An arginine on a helix of the target, a DUF86 domain-containing protein from unclassified Betaproteobacteria, stood out at the binding site, offering both a charged tip and a long aliphatic stem. A nanobody (VHH) directed at this site was varied by successive replacements. All structures and effects came from computation, and none from experiment.

Target sequence: MVDRDVVLRKSEAIEHHTSRLRDKMPVQAAALEANESLLNDVCFDLLQAVQACIDLAVHACTHEALGVPSSPSTAFALLANHGVIEAPLADRLSRAAGLRNIIVHRYTDLAASKLADAINAGLTDLDDFAAALRARAGTRHAQ

Starting nanobody: QVQLQESGGGLVQPGGSLRLSCAASGTFSGFLSAGWYRQAPGKERELVASISFSDKIKYAESVEGRFTISRDNVKNTLYLQMNSLKPEDTAMYYCRDYLINSWGQGTQVTVSS

Structure prediction before any mutation:
Amino acid sequence: MVDRDVVLRKSEAIEHHTSRLRDKMPVQAAALEANESLLNDVCFDLLQAVQACIDLAVHACTHEALGVPSSPSTAFALLANHGVIEAPLADRLSRAAGLRNIIVHRYTDLAASKLADAINAGLTDLDDFAAALRARAGTRHAQ
Amino acid sequence: QVQLQESGGGLVQPGGSLRLSCAASGTFSGFLSAGWYRQAPGKERELVASISFSDKIKYAESVEGRFTISRDNVKNTLYLQMNSLKPEDTAMYYCRDYLINSWGQGTQVTVSS
């Protein structure tokens, strides 16, 4: 069973960082290219939000005995295979985890336009995931 | 360093099908924004198909309805399903990952009777 305190803490982390990103939206590629401080802030908040989603997904897989994920992508896929989230959402979250990995390994070489597109299109998915896991923790622990 | 490698090319008759694959070495490429290009002898390299982070897909007019781009984020693999192949599709095919700005080495597709 998911730990309610872990779910709440990770959900709050997701929402904190997505809120900071929303305050900067719409993110313009030209602004990221021209302002390294903005790029760093955007990348930091994105990394933190996505990592919290990954941590929450792994926690849910482990504590609900859905399988042992070998990667963030397999964690989201396991959740979808067991009906915790919709398959299209799991696919988009897996791409977000991939983006986080690229940022960690190739921070200075990122294509700003592709990063801006990903952020402007994808923030809702992170919040939707947090909401789904928060709802699951409330339902299961209310019993 | 990330290396991209295409496979699945070959010789095929007109009307036939091929499925190209592009695999990445290392752990950080997922083809999150990626595309397929081709270059026929004596011609410039041209976009065949692309897929964005948000699943927006574009095709060259000459291949629309016949080719399908897709990806598998778990396997870090990009695909191009090519159906109803024509001699005009004969070219070297290259994959590209836009986020890390890397190209594959190419795979030859030859369509001839």

Numbering ran sequentially along each chain, following no antibody scheme. In the starting model, the arginine, target R95, was surrounded by binder L32 of CDR1, F53 and D55 of CDR2, and framework residues R71 and N73. CDR3 lay against target I102 and K114.

Trial 1 replaced L with A at binder position 99, in CDR3, and the predicted interaction weakened. The leucine had rested against target I102 and K114, whereas the alanine variant could not be placed reliably. A methyl group probably gave up that packing and offered nothing in exchange. The starting design was retained.

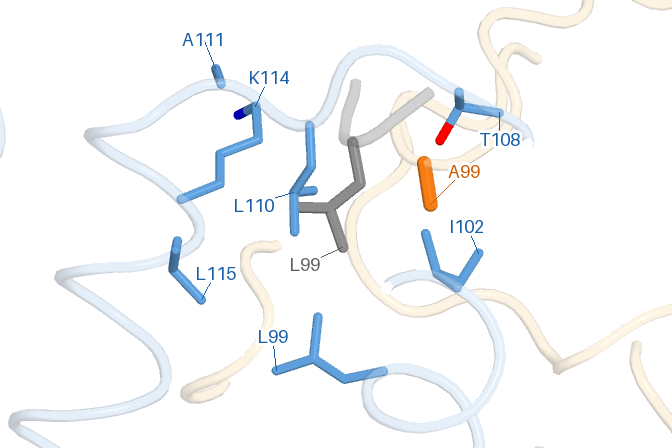
L to A at position 99 is shown near target I102 and K114, with the old side chain gray, the new one orange and target residues blue. Only one of the repeated predictions is pictured each time, with dashes for its possible hydrogen bonds; the text follows the consensus of the predictions, so the two can differ.

In trial 2, the variant with L to D at position 99 was predicted to bind better than the starting design. Aspartate still touched target I102 and formed a salt bridge with K114, suggesting that charge pairing suited this spot better than hydrophobic contact alone. The pose also shifted: binder N73 gained a backbone hydrogen bond to target D91, and binder V74 reached target A77. Meanwhile, binder D72 approached the like-charged D91, and binder Y98 left K114. The replacement was kept.

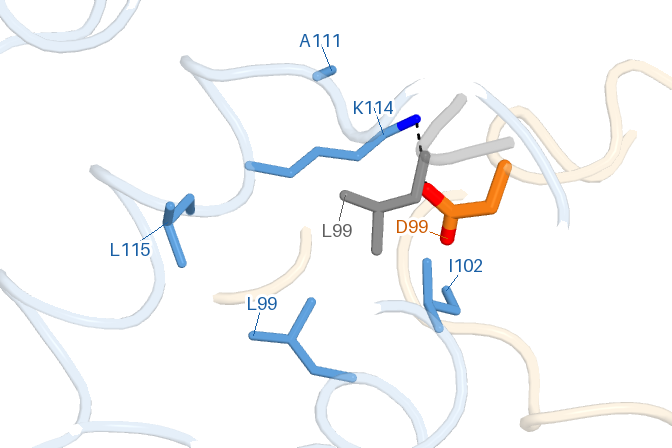
L to D at position 99 is shown with target I102 and K114.

Following Y to E at position 98 in trial 3, computed binding was enhanced. This CDR3 tyrosine no longer had a lasting contact, while glutamate made a backbone hydrogen bond to target K114. Additional negative charge near the lysine may also have helped. E98 was carried forward.

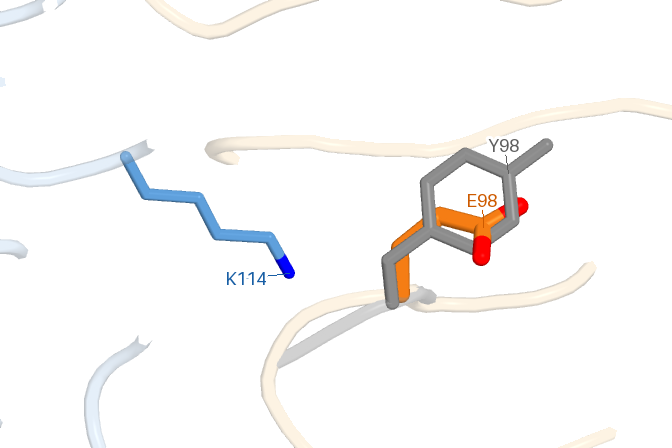
Y to E at position 98 is shown beside target K114.

Trial 4 combined S to Y at position 52, F to L at position 53 and E to V at position 98, giving a far weaker predicted binder than the best design so far. In CDR2, S52 had only grazed target D117, but F53 had nestled among target R95, A96, L99 and A118, with a backbone hydrogen bond to R95. Binder E98 had bonded to target K114. The variant had no dependable pose and was dropped. Loss of the aromatic ring was a plausible cause, although no replacement was isolated.

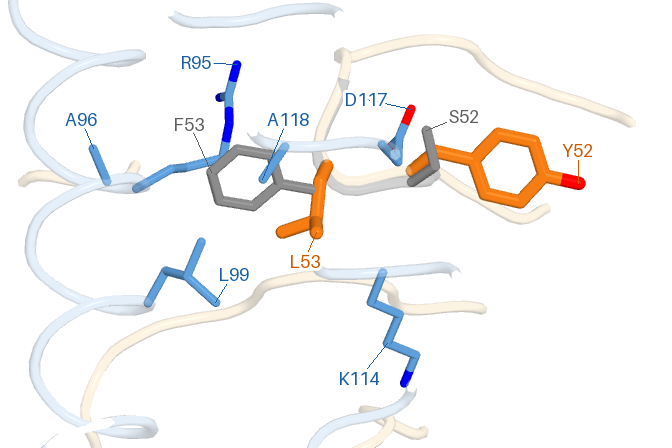
F to L at position 53 and S to Y at position 52 are overlaid on the earlier pose, near target R95, L99 and D117.

With D to V at position 55, the binder of trial 5 was expected to bind far less avidly than the best design so far. This CDR2 aspartate had formed a salt bridge with target R95, which neutral valine could not supply. The variant's placement was uncertain, and D55 stayed.

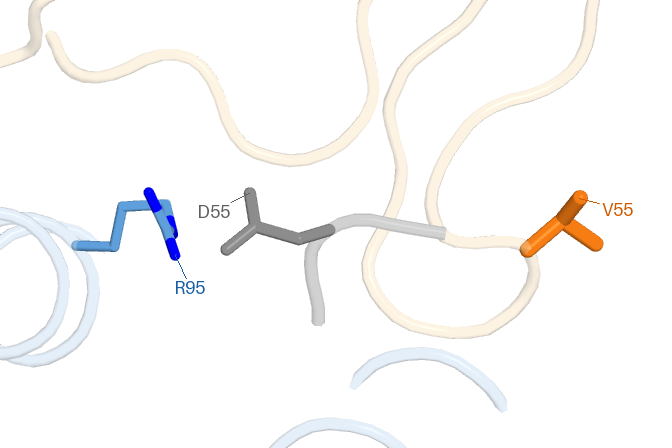
D to V at position 55 is overlaid on the earlier pose beside target R95.

Once D to L at position 55 was introduced in trial 6, the modelled interaction weakened sharply. Leucine resembled aspartate more closely in shape, yet again no trustworthy pose emerged. Together, the two replacements suggested that target R95 required the negative charge here. D55 was again retained.

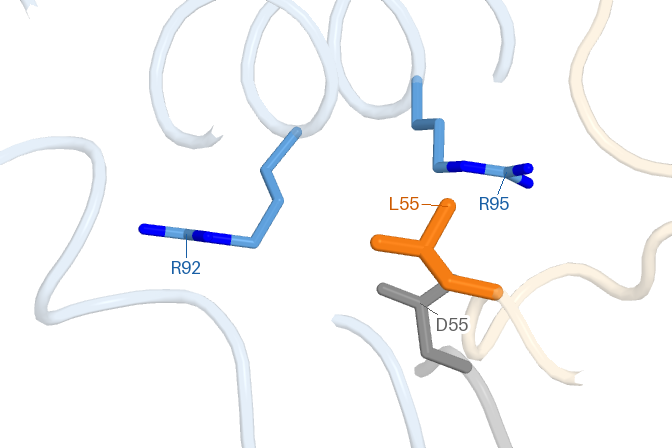
D to L at position 55 is shown with target R92 and R95.

According to the prediction in trial 7, F to S at position 53 made binding far worse than in the best design so far. Small, polar serine presumably could not cover the surface that the ring had occupied on target R95, A96, L99 and A118, and the binder found no settled position. Removing F53 was thus sufficient by itself for a large predicted loss, and the variant was discarded.

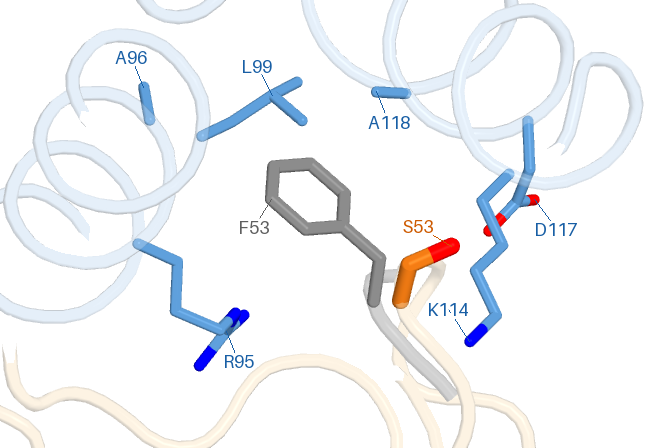
F to S at position 53 is overlaid on the earlier pose among target R95, A96, L99 and A118.

Following S to I at position 54 in trial 8, predicted binding was reduced. The CDR2 serine had hydrogen-bonded to target D117 through backbone and side chain, whereas isoleucine merely leaned on D117 and A121. Binder K56 also lost its salt bridge with D117, and binder N73 its backbone bond to target D91. The target's carboxylate apparently preferred a polar partner, and S54 remained.

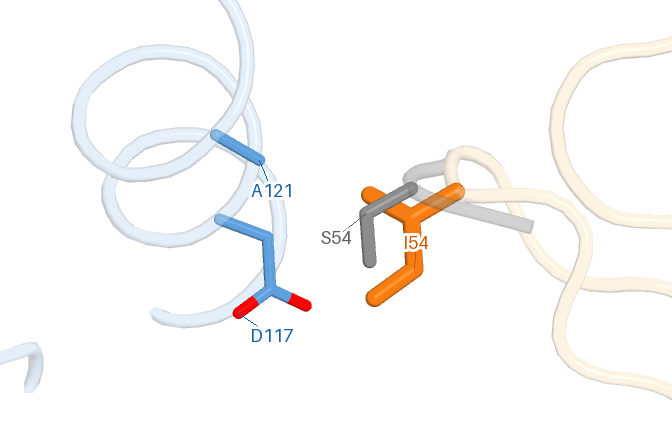
S to I at position 54 is shown with target D117 and A121.

The variant of trial 9, T to V at position 27, was built from the best design so far and was the weaker binder in the model. Neither residue held a steady target contact from this CDR1 position, so the local contacts offered no explanation. Elsewhere, binder N73 lost its hold on target D91 and R95, hinting at an indirect effect. T27 was kept.

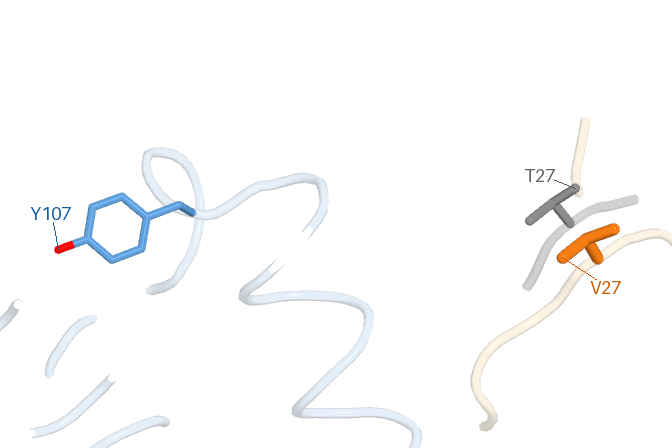
T to V at position 27 is shown with target Y107.

In trial 10, the binder with S to F at position 33 was expected to bind more avidly than the best design so far. The CDR1 serine had scarcely reached target K114, while phenylalanine packed against it. The ring probably covered the lysine's aliphatic stem, complementing the nearby acidic residues of CDR3. F33 was adopted.

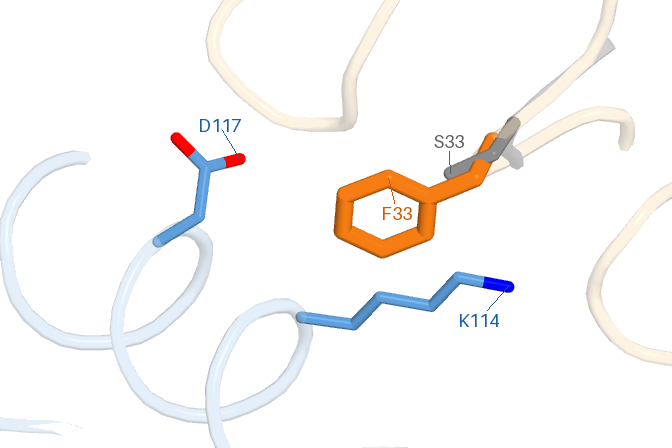
S to F at position 33 is shown near target K114 and D117.

Once L to I at position 32 was introduced in trial 11, the computed interaction strengthened. Both isomers packed from CDR1 against target R95, G98, L99 and I102, so the contacts did not explain the gain. A side chain branched nearer the backbone may have fitted this patch more snugly. I32 was carried forward.

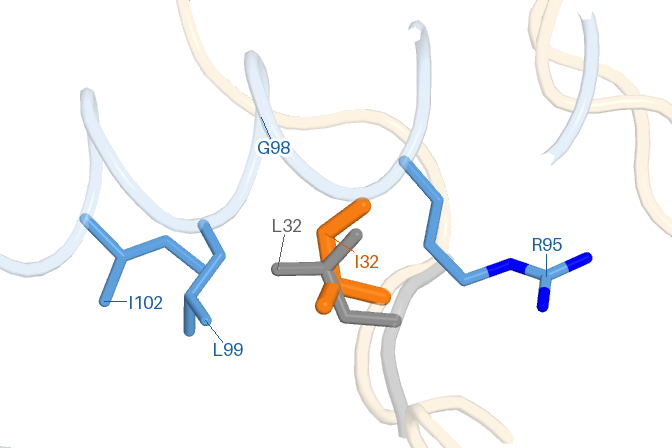
L to I at position 32 is shown against target R95, G98, L99 and I102.

In trial 12, the variant with E to D at position 98 was predicted to bind about as well as the best design so far. By then, binder E98 formed a salt bridge with target K114. Aspartate preserved it and added packing on the lysine, while binder I32 lost touch with target L99. Either acid seemed adequate, and E98 stayed.

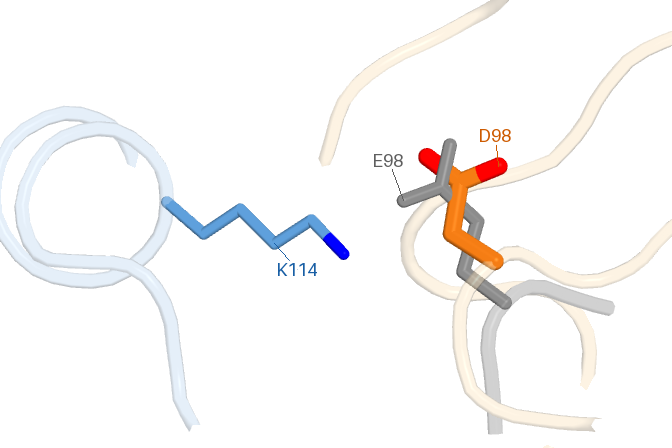
E to D at position 98 is shown beside target K114.

Following F to E at position 28 in trial 13, modelled binding was enhanced. The CDR1 phenylalanine had rested on target H105, whereas glutamate only brushed target S71, and binder I32 lost its contact with target L99. These changes did not account for the improvement. E28 was kept.

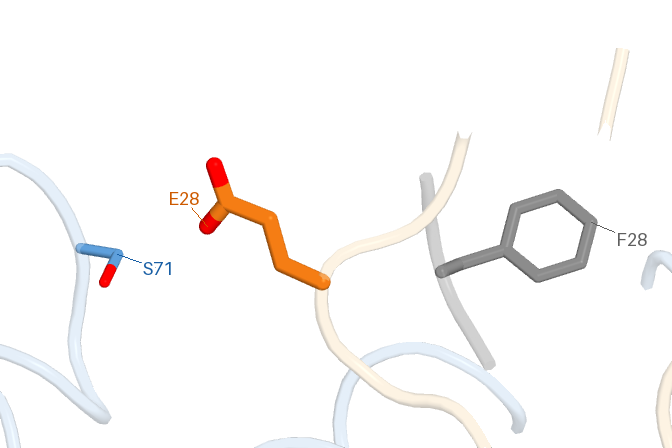
F to E at position 28 is shown near target S71, with the old binder overlaid on the new pose.

Trial 14 combined I to V at position 32, S to H at position 52 and D to E at position 99, giving a stronger predicted binder than the best design so far. Valine kept the packing on target R95, G98 and I102 and recovered L99. Histidine hardly touched target D117, to which serine had by then been hydrogen-bonded. The longer acid at position 99 retained the contact with target I102 and the K114 salt bridge, and added packing on L110 and a backbone hydrogen bond to R106.

Elsewhere, binder F53, N73 and V74 gained packing on target G122, D91 and A90, respectively, while F53 lost a backbone bond to target D117 and binder E98 lost its salt bridge. The reach of E99 may have contributed, but no single replacement could be credited. All three were carried forward.

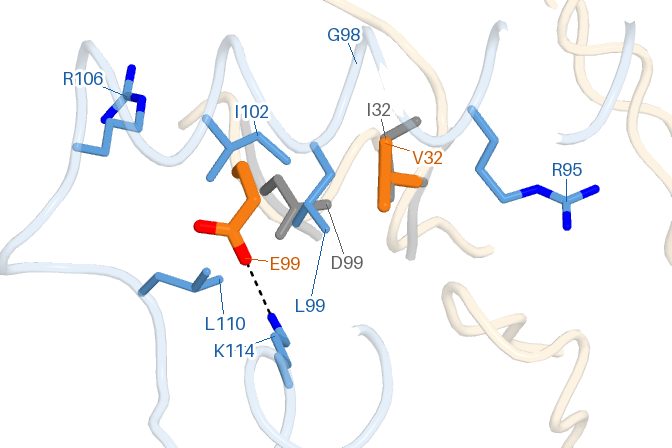
I to V at position 32 and D to E at position 99 are shown with target L99, I102, R106, L110 and K114.

With F to W at position 53, the binder of trial 15 was expected to bind far less avidly than the best design so far. Tryptophan kept the backbone bond to target R95 and the packing on R95, A96, L99, A118 and G122, but neighbouring binder S54 lost its backbone bond to target D117. The larger ring may have crowded the site and displaced the loop, although the contacts hardly explained so large a loss. F53 was retained.

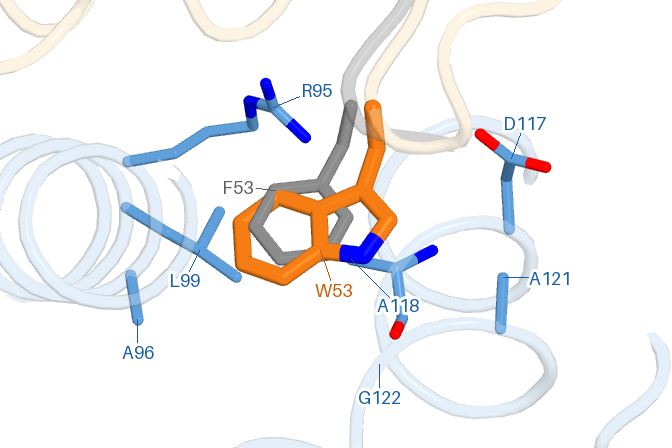
F to W at position 53 is shown among target R95, L99, D117, A118 and G122.

Once F to L at position 33, S to L at position 54 and E to W at position 98 were introduced in trial 16, the predicted interaction weakened greatly. Binder F33 had lain against target I102 and K114, S54 had hydrogen-bonded to target D117, and E98 had only skimmed K114. No reliable pose was found, and the variant was set aside. Losing the serine hydroxyl may have mattered, as in trial 8, but the effects could not be separated.

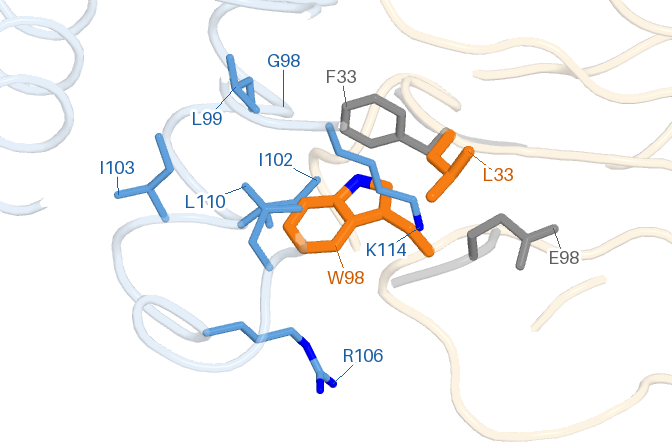
F to L at position 33 and E to W at position 98 are overlaid on the earlier pose near target I102, L110 and K114.

In trial 17, the variant with V to P at position 32, F to Y at position 33 and F to V at position 53 was predicted to bind far worse than the best design so far. The original residues had together covered target R95, L99, I102, K114 and their neighbours, and the variant could not be positioned with confidence. Proline may have distorted CDR1, tyrosine may have buried a hydroxyl, and valine may have left a gap. None was tested alone, and none was kept.

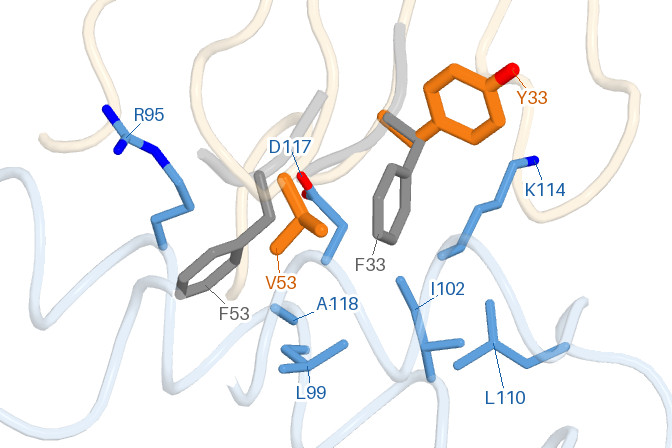
F to V at position 53 and F to Y at position 33 are overlaid on the earlier pose near target R95, L99, I102 and K114.

The best design overall came from trial 14 and differed from the start by E28, V32, F33, H52, E98 and E99. It was predicted to bind far better than the starting nanobody, with a confidently modelled interface.

Final nanobody: QVQLQESGGGLVQPGGSLRLSCAASGTESGFVFAGWYRQAPGKERELVASIHFSDKIKYAESVEGRFTISRDNVKNTLYLQMNSLKPEDTAMYYCRDEEINSWGQGTQVTVSS

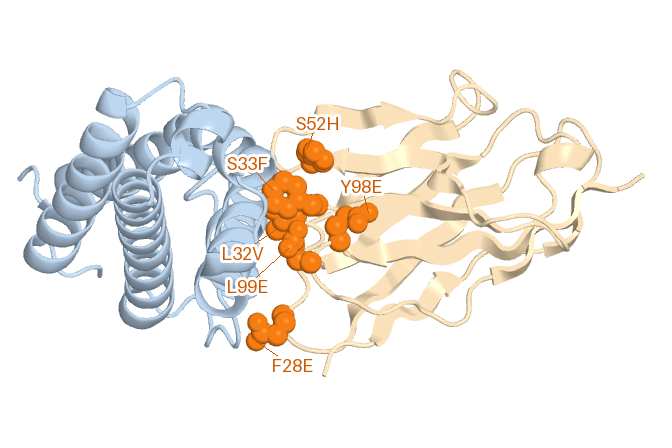
The final complex is shown with the target pale blue, the binder pale orange and the side chains that differ from the start as orange spheres.

Overall, the predictions favored a binder that met target R95 with both charge and packing: aspartate at position 55 for the salt bridge, and phenylalanine at position 53 for the adjoining hydrophobic surface. They favored serine at position 54 to hydrogen-bond with target D117, a beta-branched hydrophobic residue at position 32 over target G98 and I102, and phenylalanine at position 33 against target K114. That lysine was best matched by an acid at position 99, with either acid serving at position 98. Framework N73 and V74 extended the interface around target D91 but were never varied, and glutamate was preferred at position 28 for no evident structural reason. The predictions argued against hydrophobic residues at positions 54 and 55, alanine at position 99, valine at position 27, and either shrinking or enlarging the side chain at position 53.